Scientist: The target is the inhibitor I9 domain of subtilisin-like protease CPC735_005570 from Coccidioides posadasii: SYIVVMRDGLSTDAFNSHTTQISGFRNEDRNVKASLKKTFDLNGLKGYSGTFDEATIRQIANDPAVKYIEHDRI

The starting binder is a nanobody: QVQLQESGGGLVQAGGSLRLSCTTSGRNLIFYLNSWFRQAPGEEREFVGAIRWANDTTYYADSVKGRFTISRDNAKNTFYLQMNSLKTEDTAVYYCAAGLQSRDPRSGEYDYWGQGTQVTVSS

Here is the predicted structure of the unmutated complex.
Amino acid sequence: SYIVVMRDGLSTDAFNSHTTQISGFRNEDRNVKASLKKTFDLNGLKGYSGTFDEATIRQIANDPAVKYIEHDRI
Amino acid sequence: QVQLQESGGGLVQAGGSLRLSCTTSGRNLIFYLNSWFRQAPGEEREFVGAIRWANDTTYYADSVKGRFTISRDNAKNTFYLQMNSLKTEDTAVYYCAAGLQSRDPRSGEYDYWGQGTQVTVSS
């Protein structure tokens, strides 16, 4: 699992567009590449957690709207 | 608090090898653009190399290309600079740094910096 934190000042519309795009990722063989668990918005700090395969999380990391990524270690 | 810490510096003879480590704490910076810079006395800090986590792309200054290699160990939250065929001109304080994936690897505008480790190459 991972936590994705968006860059400072990202608009709500841009955040929703990003999460919609990520939620649409899928494999032709019905493997789920991305599964969002939770989103958060804490006084403008926007982000989400989820399970992502390595290819998907690297694609997320390339998005300029993303500030940083952490392992979600429970 | 987020920290970077270099280790592995020291004295080495020309033609020798040395491996520097940069360990991250407080936040896992291995998922960043990770870089090495160096500064010799009286000189400006100069770019040495970088590795971009998102696609494993590496970048090197021309003066070190073919001799230095950057790698990382995600499990240890550590990235490395392997320095081979060292020259006296490589003598400097080496700094590790981390910044956002989209950042220009060659710029000095990184968000987090280490304290530096001395590398001295004797003839």

Which part of the target are we considering?

Colleague: A surface where a helix bearing Glu54, Ile57, Arg58, Ala61 and Asn62 lies beside a strand running from Lys67 to His71, with Tyr2 and the loop residue Arg7 nearby. Numbering is sequential along each chain and follows no antibody scheme. All structures and outcomes here are computed, not measured.

Scientist: What happens in the first round, with p.Asp56Gly in the binder's CDR2?

Colleague: It ranks worse than the start, which remains the parent sequence, meaning the best design so far and the basis for the next substitution. Glycine removes a negative charge and loosens the backbone, but neither design is placed reliably on the target, so contacts cannot explain the result.

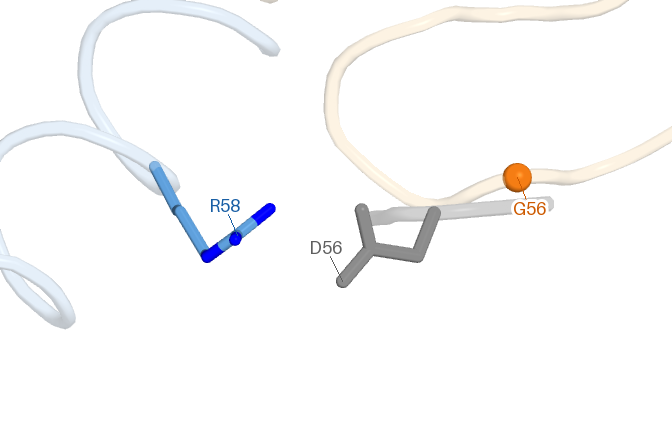
The binder's p.Asp56Gly is shown with target Arg58, with the old side chain gray, the new residue orange and the target blue. Only one of the repeated predictions is pictured each time, with dashes for its possible hydrogen bonds; the text goes by what most predictions agree on, which may be fewer bonds.

Scientist: And p.Phe31Ile, in CDR1?

Colleague: Computed binding goes down. An aromatic ring gives way to a smaller, branched hydrophobic side chain. With no dependable pose before or after, it is unclear what the ring contributes.

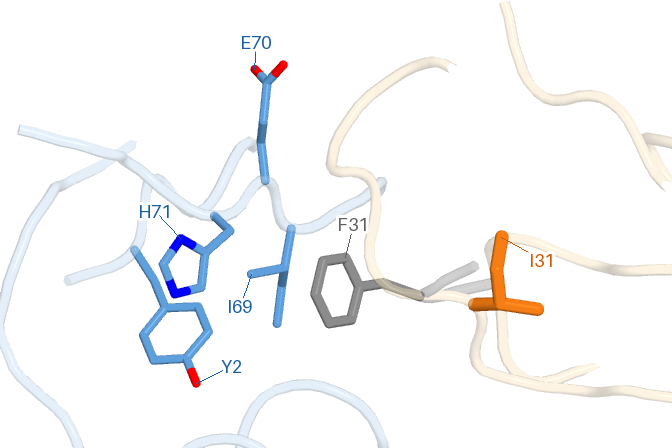
The p.Phe31Ile substitution appears with target Tyr2, Ile69, Glu70 and His71.

Scientist: How does p.Leu100Asp fare in CDR3?

Colleague: It is computed to be unfavorable. Aspartate puts a charge where there was a hydrophobic group, but the binder's placement is still too uncertain to blame any particular contact.

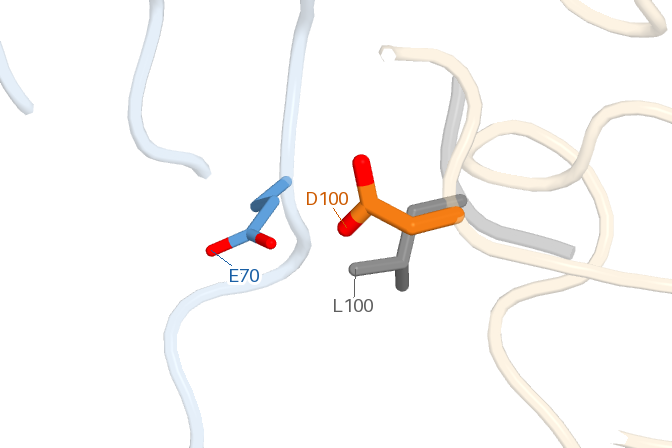
Target Glu70 is drawn with p.Leu100Asp, the old binder laid onto the new pose.

Scientist: What about p.Ala54Asp, in CDR2?

Colleague: That ranks worse too. A carboxylate needs more room than alanine's methyl group and is costlier to bury, though without a trustworthy complex the cause stays open.

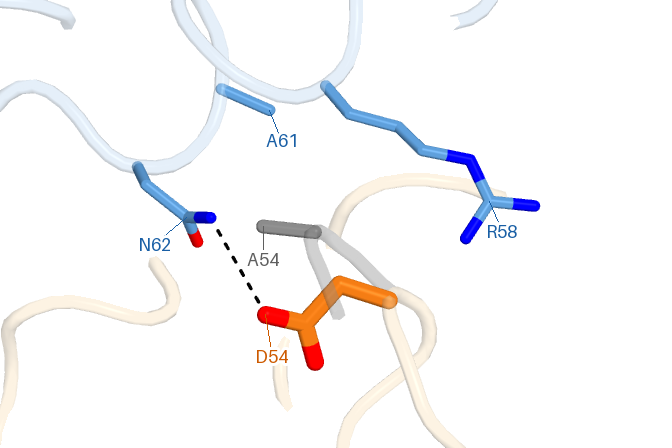
The binder's p.Ala54Asp is seen with target Arg58, Ala61 and Asn62.

Scientist: Next door, what does p.Trp53Tyr do?

Colleague: It ranks better and gives us a new parent sequence. The binder now adopts a credible pose, in which its Tyr53 rests against Ile57, Arg58 and Ala61 of the target helix and makes a backbone hydrogen bond to Arg58. Tyrosine keeps an aromatic face with less bulk than tryptophan, so it may fit this stretch of helix more easily.

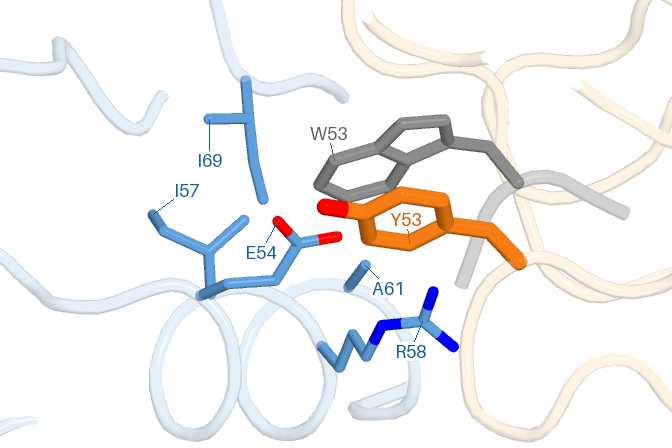
The p.Trp53Tyr substitution is shown among target Glu54, Ile57, Arg58, Ala61 and Ile69.

Scientist: With Tyr53 carried forward, how does p.Thr57Ile in CDR2 compare?

Colleague: It ranks worse. The binder's Thr57 has no consistent contact with the target, yet with isoleucine the pose becomes uncertain. The contacts don't account for this; perhaps the hydroxyl helps shape the loop.

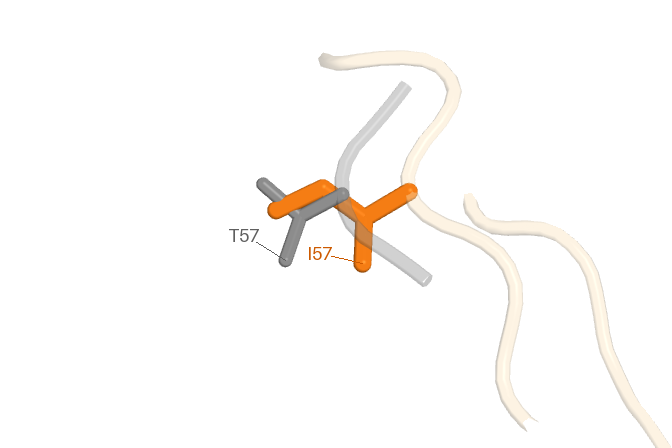
The p.Thr57Ile substitution is shown with no target residue near enough to draw.

Scientist: What comes of p.Leu29Val, in CDR1?

Colleague: Computed binding goes down sharply. The binder's Leu29 lies against Tyr68 and Glu70 on the target strand, whereas the valine variant has no reliable placement. Valine is also hydrophobic, but it is shorter and branches closer to the backbone, so it may not reach the same surface.

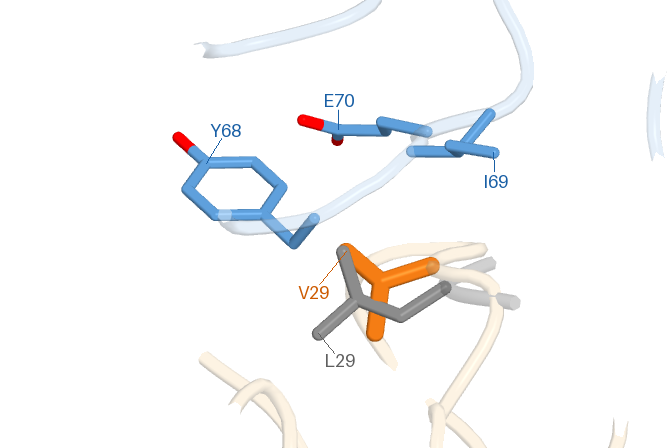
Target Tyr68, Ile69 and Glu70 are drawn around p.Leu29Val.

Scientist: And p.Leu100Asp, this time on the parent sequence containing Tyr53?

Colleague: It ranks far worse. Here the binder's Leu100 leans on target Tyr68, and aspartate leaves the complex ill defined. A plausible reason is that a carboxylate beside that ring would give up water without enough in return.

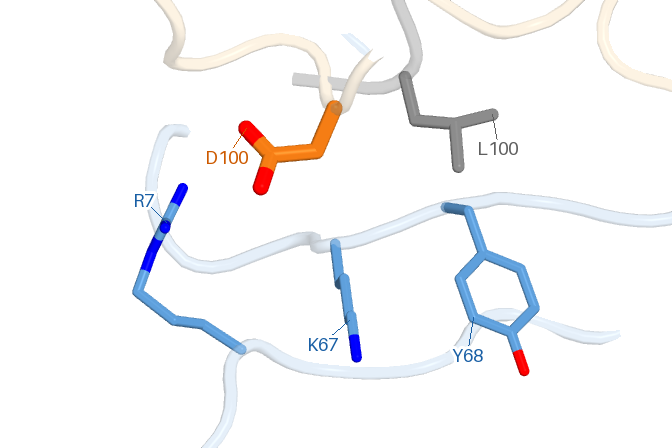
The p.Leu100Asp substitution appears with target Arg7, Lys67 and Tyr68.

Scientist: How does the round with p.Ile30Thr in CDR1 turn out?

Colleague: It is computed to be strongly unfavorable. The binder's Ile30 nestles against target Tyr2 and Ile69, and its backbone hydrogen-bonds to that of Ile69. With threonine, no convincing pose remains. Threonine could offer the same backbone bond, which suggests that the larger, nonpolar side chain helps hold the pairing in place.

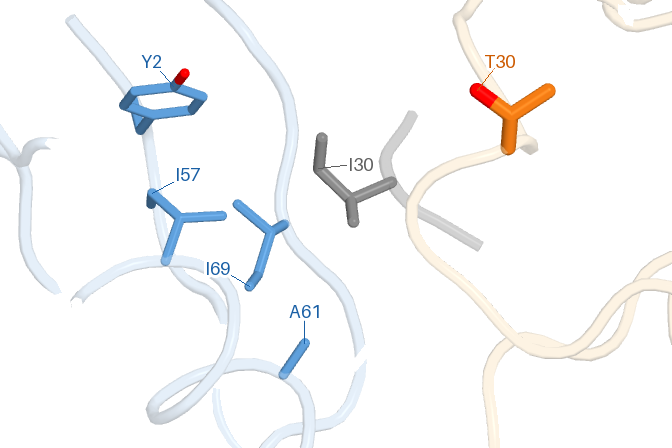
The p.Ile30Thr variant is laid onto the earlier design's pose, with target Tyr2, Ile57, Ala61 and Ile69.

Scientist: Back in CDR2, what about p.Asp56Thr?

Colleague: That ranks far worse. In the parent sequence, Asp56 forms a salt bridge with target Arg58. Neutral threonine cannot supply the matching charge, which may be why this variant fails to settle on the target.

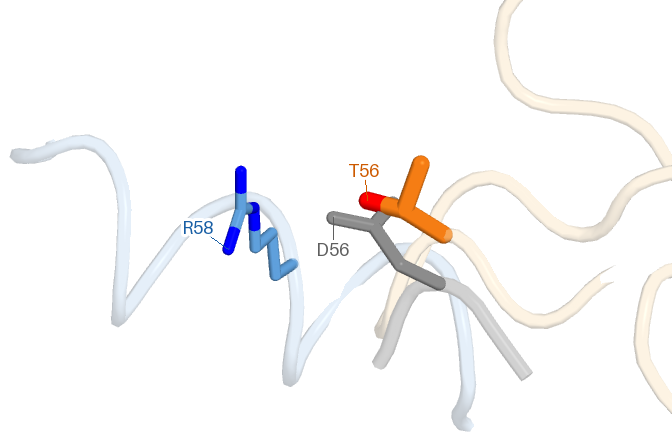
Target Arg58 is shown alongside p.Asp56Thr.

Scientist: And p.Asp56Glu at the same position?

Colleague: Computed binding goes down, though less steeply. Glutamate keeps the charge, but the pose is doubtful, so a bridge to target Arg58 cannot be assumed. Its extra methylene may misplace the carboxylate. Taken with glycine and threonine, this suggests that both charge and length matter.

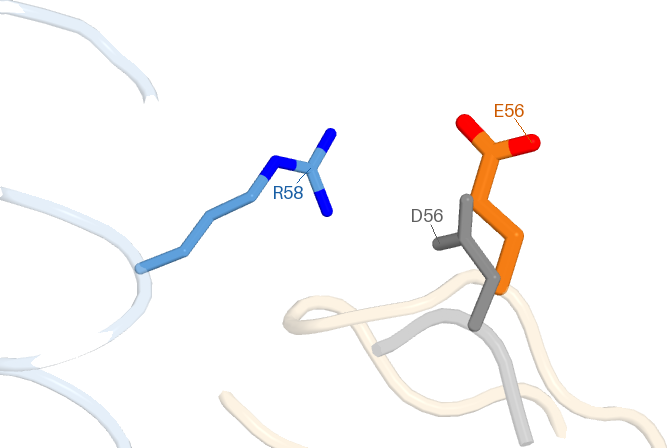
The p.Asp56Glu substitution is drawn with target Arg58.

Scientist: What does p.Arg27Lys do in CDR1?

Colleague: It ranks far worse. The binder's Arg27 lies along target Glu70 and forms a salt bridge with it, while the lysine variant cannot be placed with confidence. Positive charge alone seems insufficient. Arginine's longer reach and flat guanidinium group probably suit this carboxylate better.

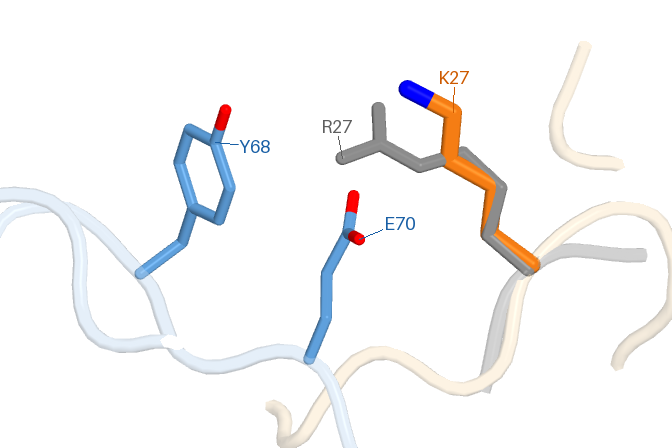
Target Tyr68 and Glu70 accompany p.Arg27Lys.

Scientist: How does p.Tyr53Gln compare, in CDR2?

Colleague: Computed binding falls a long way. Tyrosine covers target Ile57, Arg58 and Ala61, and with glutamine that arrangement is no longer dependable. A flexible amide can form hydrogen bonds, but it likely makes a poor substitute for a broad ring against the helix.

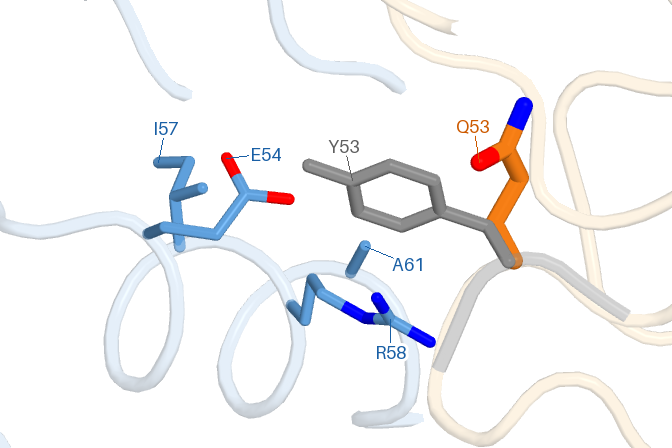
The p.Tyr53Gln substitution is seen with target Glu54, Ile57, Arg58 and Ala61.

Scientist: And p.Tyr53Thr?

Colleague: It too ranks far worse. Threonine retains a hydroxyl but is presumably too short to span the same helix residues, and again the pose is uncertain. Since tryptophan also trails tyrosine, the position appears to prefer an aromatic side chain of moderate size.

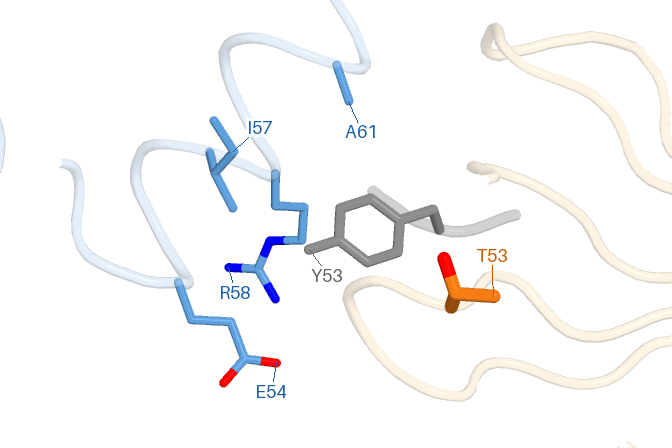
Target Glu54, Ile57, Arg58 and Ala61 are drawn with p.Tyr53Thr.

Scientist: What happens with p.Tyr32Arg, in CDR1?

Colleague: Computed binding goes up, and Arg32 joins Tyr53 in the parent sequence. The binder's Tyr32 touches target Ala61 and Asn62 and hydrogen-bonds to Asn62. Arginine instead contacts target Ala61 and Val66 and hydrogen-bonds to the backbone of Ala61, Asp63, Val66 and Lys67. Carbonyl oxygens are often exposed where a helix ends, so a long, positive hydrogen-bond donor plausibly suits this spot.

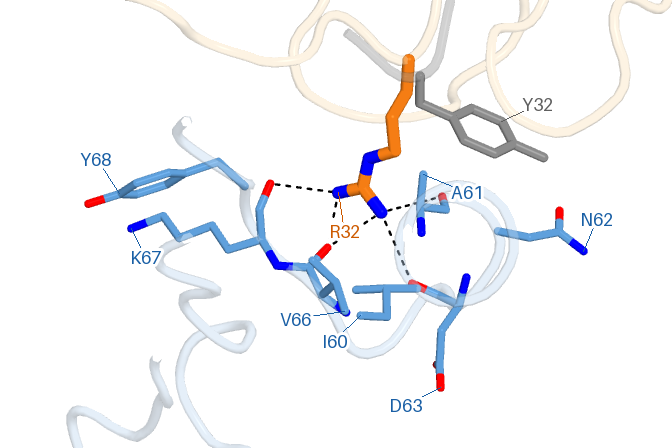
The p.Tyr32Arg substitution appears with target Ile60, Ala61, Asn62, Asp63, Val66, Lys67 and Tyr68.

Scientist: On that parent sequence, what about p.Leu100Gly in CDR3?

Colleague: It is computed to be favorable and is carried forward. Leucine's contact with target Tyr68 gives way to a backbone hydrogen bond from Gly100 to target Arg7. Elsewhere, binder Phe31 now meets target Tyr68, and binder Tyr53 gains a hydrogen bond to target Glu54. The binder's Arg32 comes against target Asn62 while losing its bonds to the backbone of Ala61, Asp63 and Val66.

Glycine may let the loop bend and the whole binder reseat, so no single contact earns the credit. The result also suggests that aspartate's trouble here lies in what it introduces, since leucine is dispensable in this background.

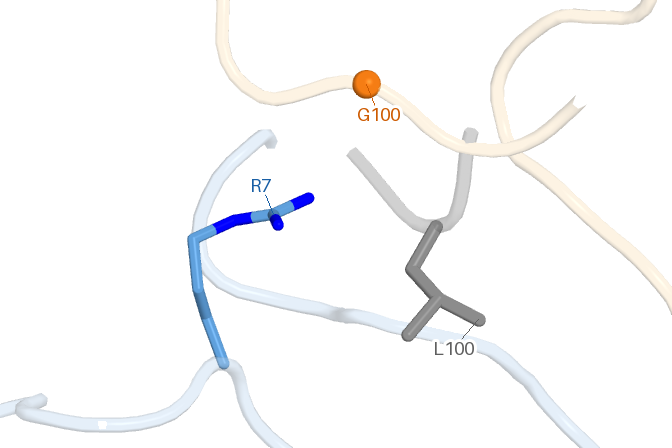
Target Arg7 is shown with p.Leu100Gly, the old binder laid onto the new pose.

Scientist: How does p.Leu29His fare in CDR1?

Colleague: It ranks worse, so leucine stays. Histidine still touches target Tyr68 but lacks leucine's contact with Glu70. Together with valine, this suggests that leucine's length and nonpolar shape fit across both residues best.

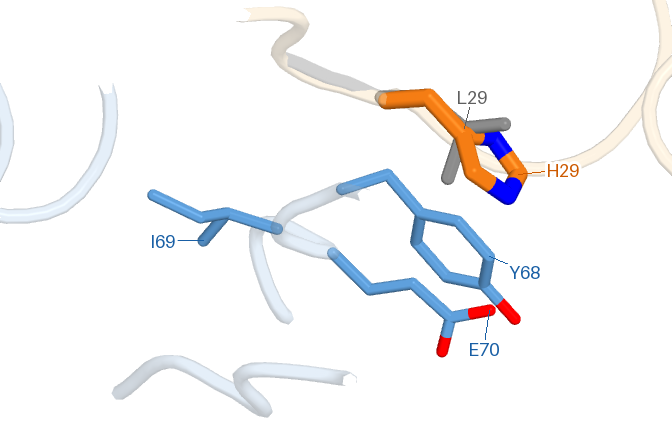
The p.Leu29His substitution is drawn with target Tyr68, Ile69 and Glu70.

Scientist: Which design ranks best overall?

Colleague: The one carrying p.Tyr32Arg/p.Trp53Tyr/p.Leu100Gly: QVQLQESGGGLVQAGGSLRLSCTTSGRNLIFRLNSWFRQAPGEEREFVGAIRYANDTTYYADSVKGRFTISRDNAKNTFYLQMNSLKTEDTAVYYCAAGGQSRDPRSGEYDYWGQGTQVTVSS

It ranks far better than the start, although its predicted interface is only moderately confident.

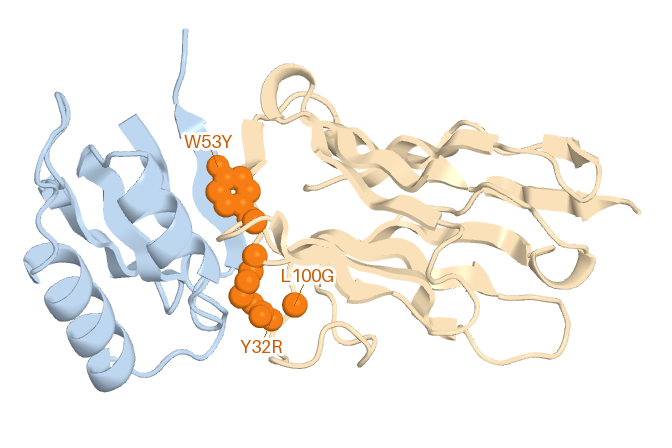
The whole complex shows the target in pale blue and the binder in pale orange, with side chains that differ from the start as orange spheres.

Scientist: So what does this target want from a binder?

Colleague: Along the target strand, the predictions favor a CDR1 that pairs backbone to backbone, binder Asn28 with target His71 and binder Ile30 with target Ile69. They favor arginine at binder position 27 for target Glu70, leucine at 29 across target Tyr68 and Glu70, and nonpolar isoleucine at 30. The binder's Phe31 and Tyr112 add aromatic contact with target Tyr68.

On the helix, they favor tyrosine at binder position 53, a small alanine at 54, a short acidic side chain at 56 for target Arg58, and arginine at 32 near target Ala61 and Asn62. In CDR3, they favor glycine at 100, which engages target Arg7 alongside packing from binder Gln101 and a salt bridge from binder Asp111. The binder's framework Arg72 sits close to target Arg58, a possible repulsion that no round tests.

The predictions argue against aspartate at binder positions 54 or 100, against losing the ring at 31 or 53, and against isoleucine at 57. Even conservative swaps, to lysine at 27, valine at 29 or glutamate at 56, lower computed binding, so reach and shape appear to matter here as well as chemical class.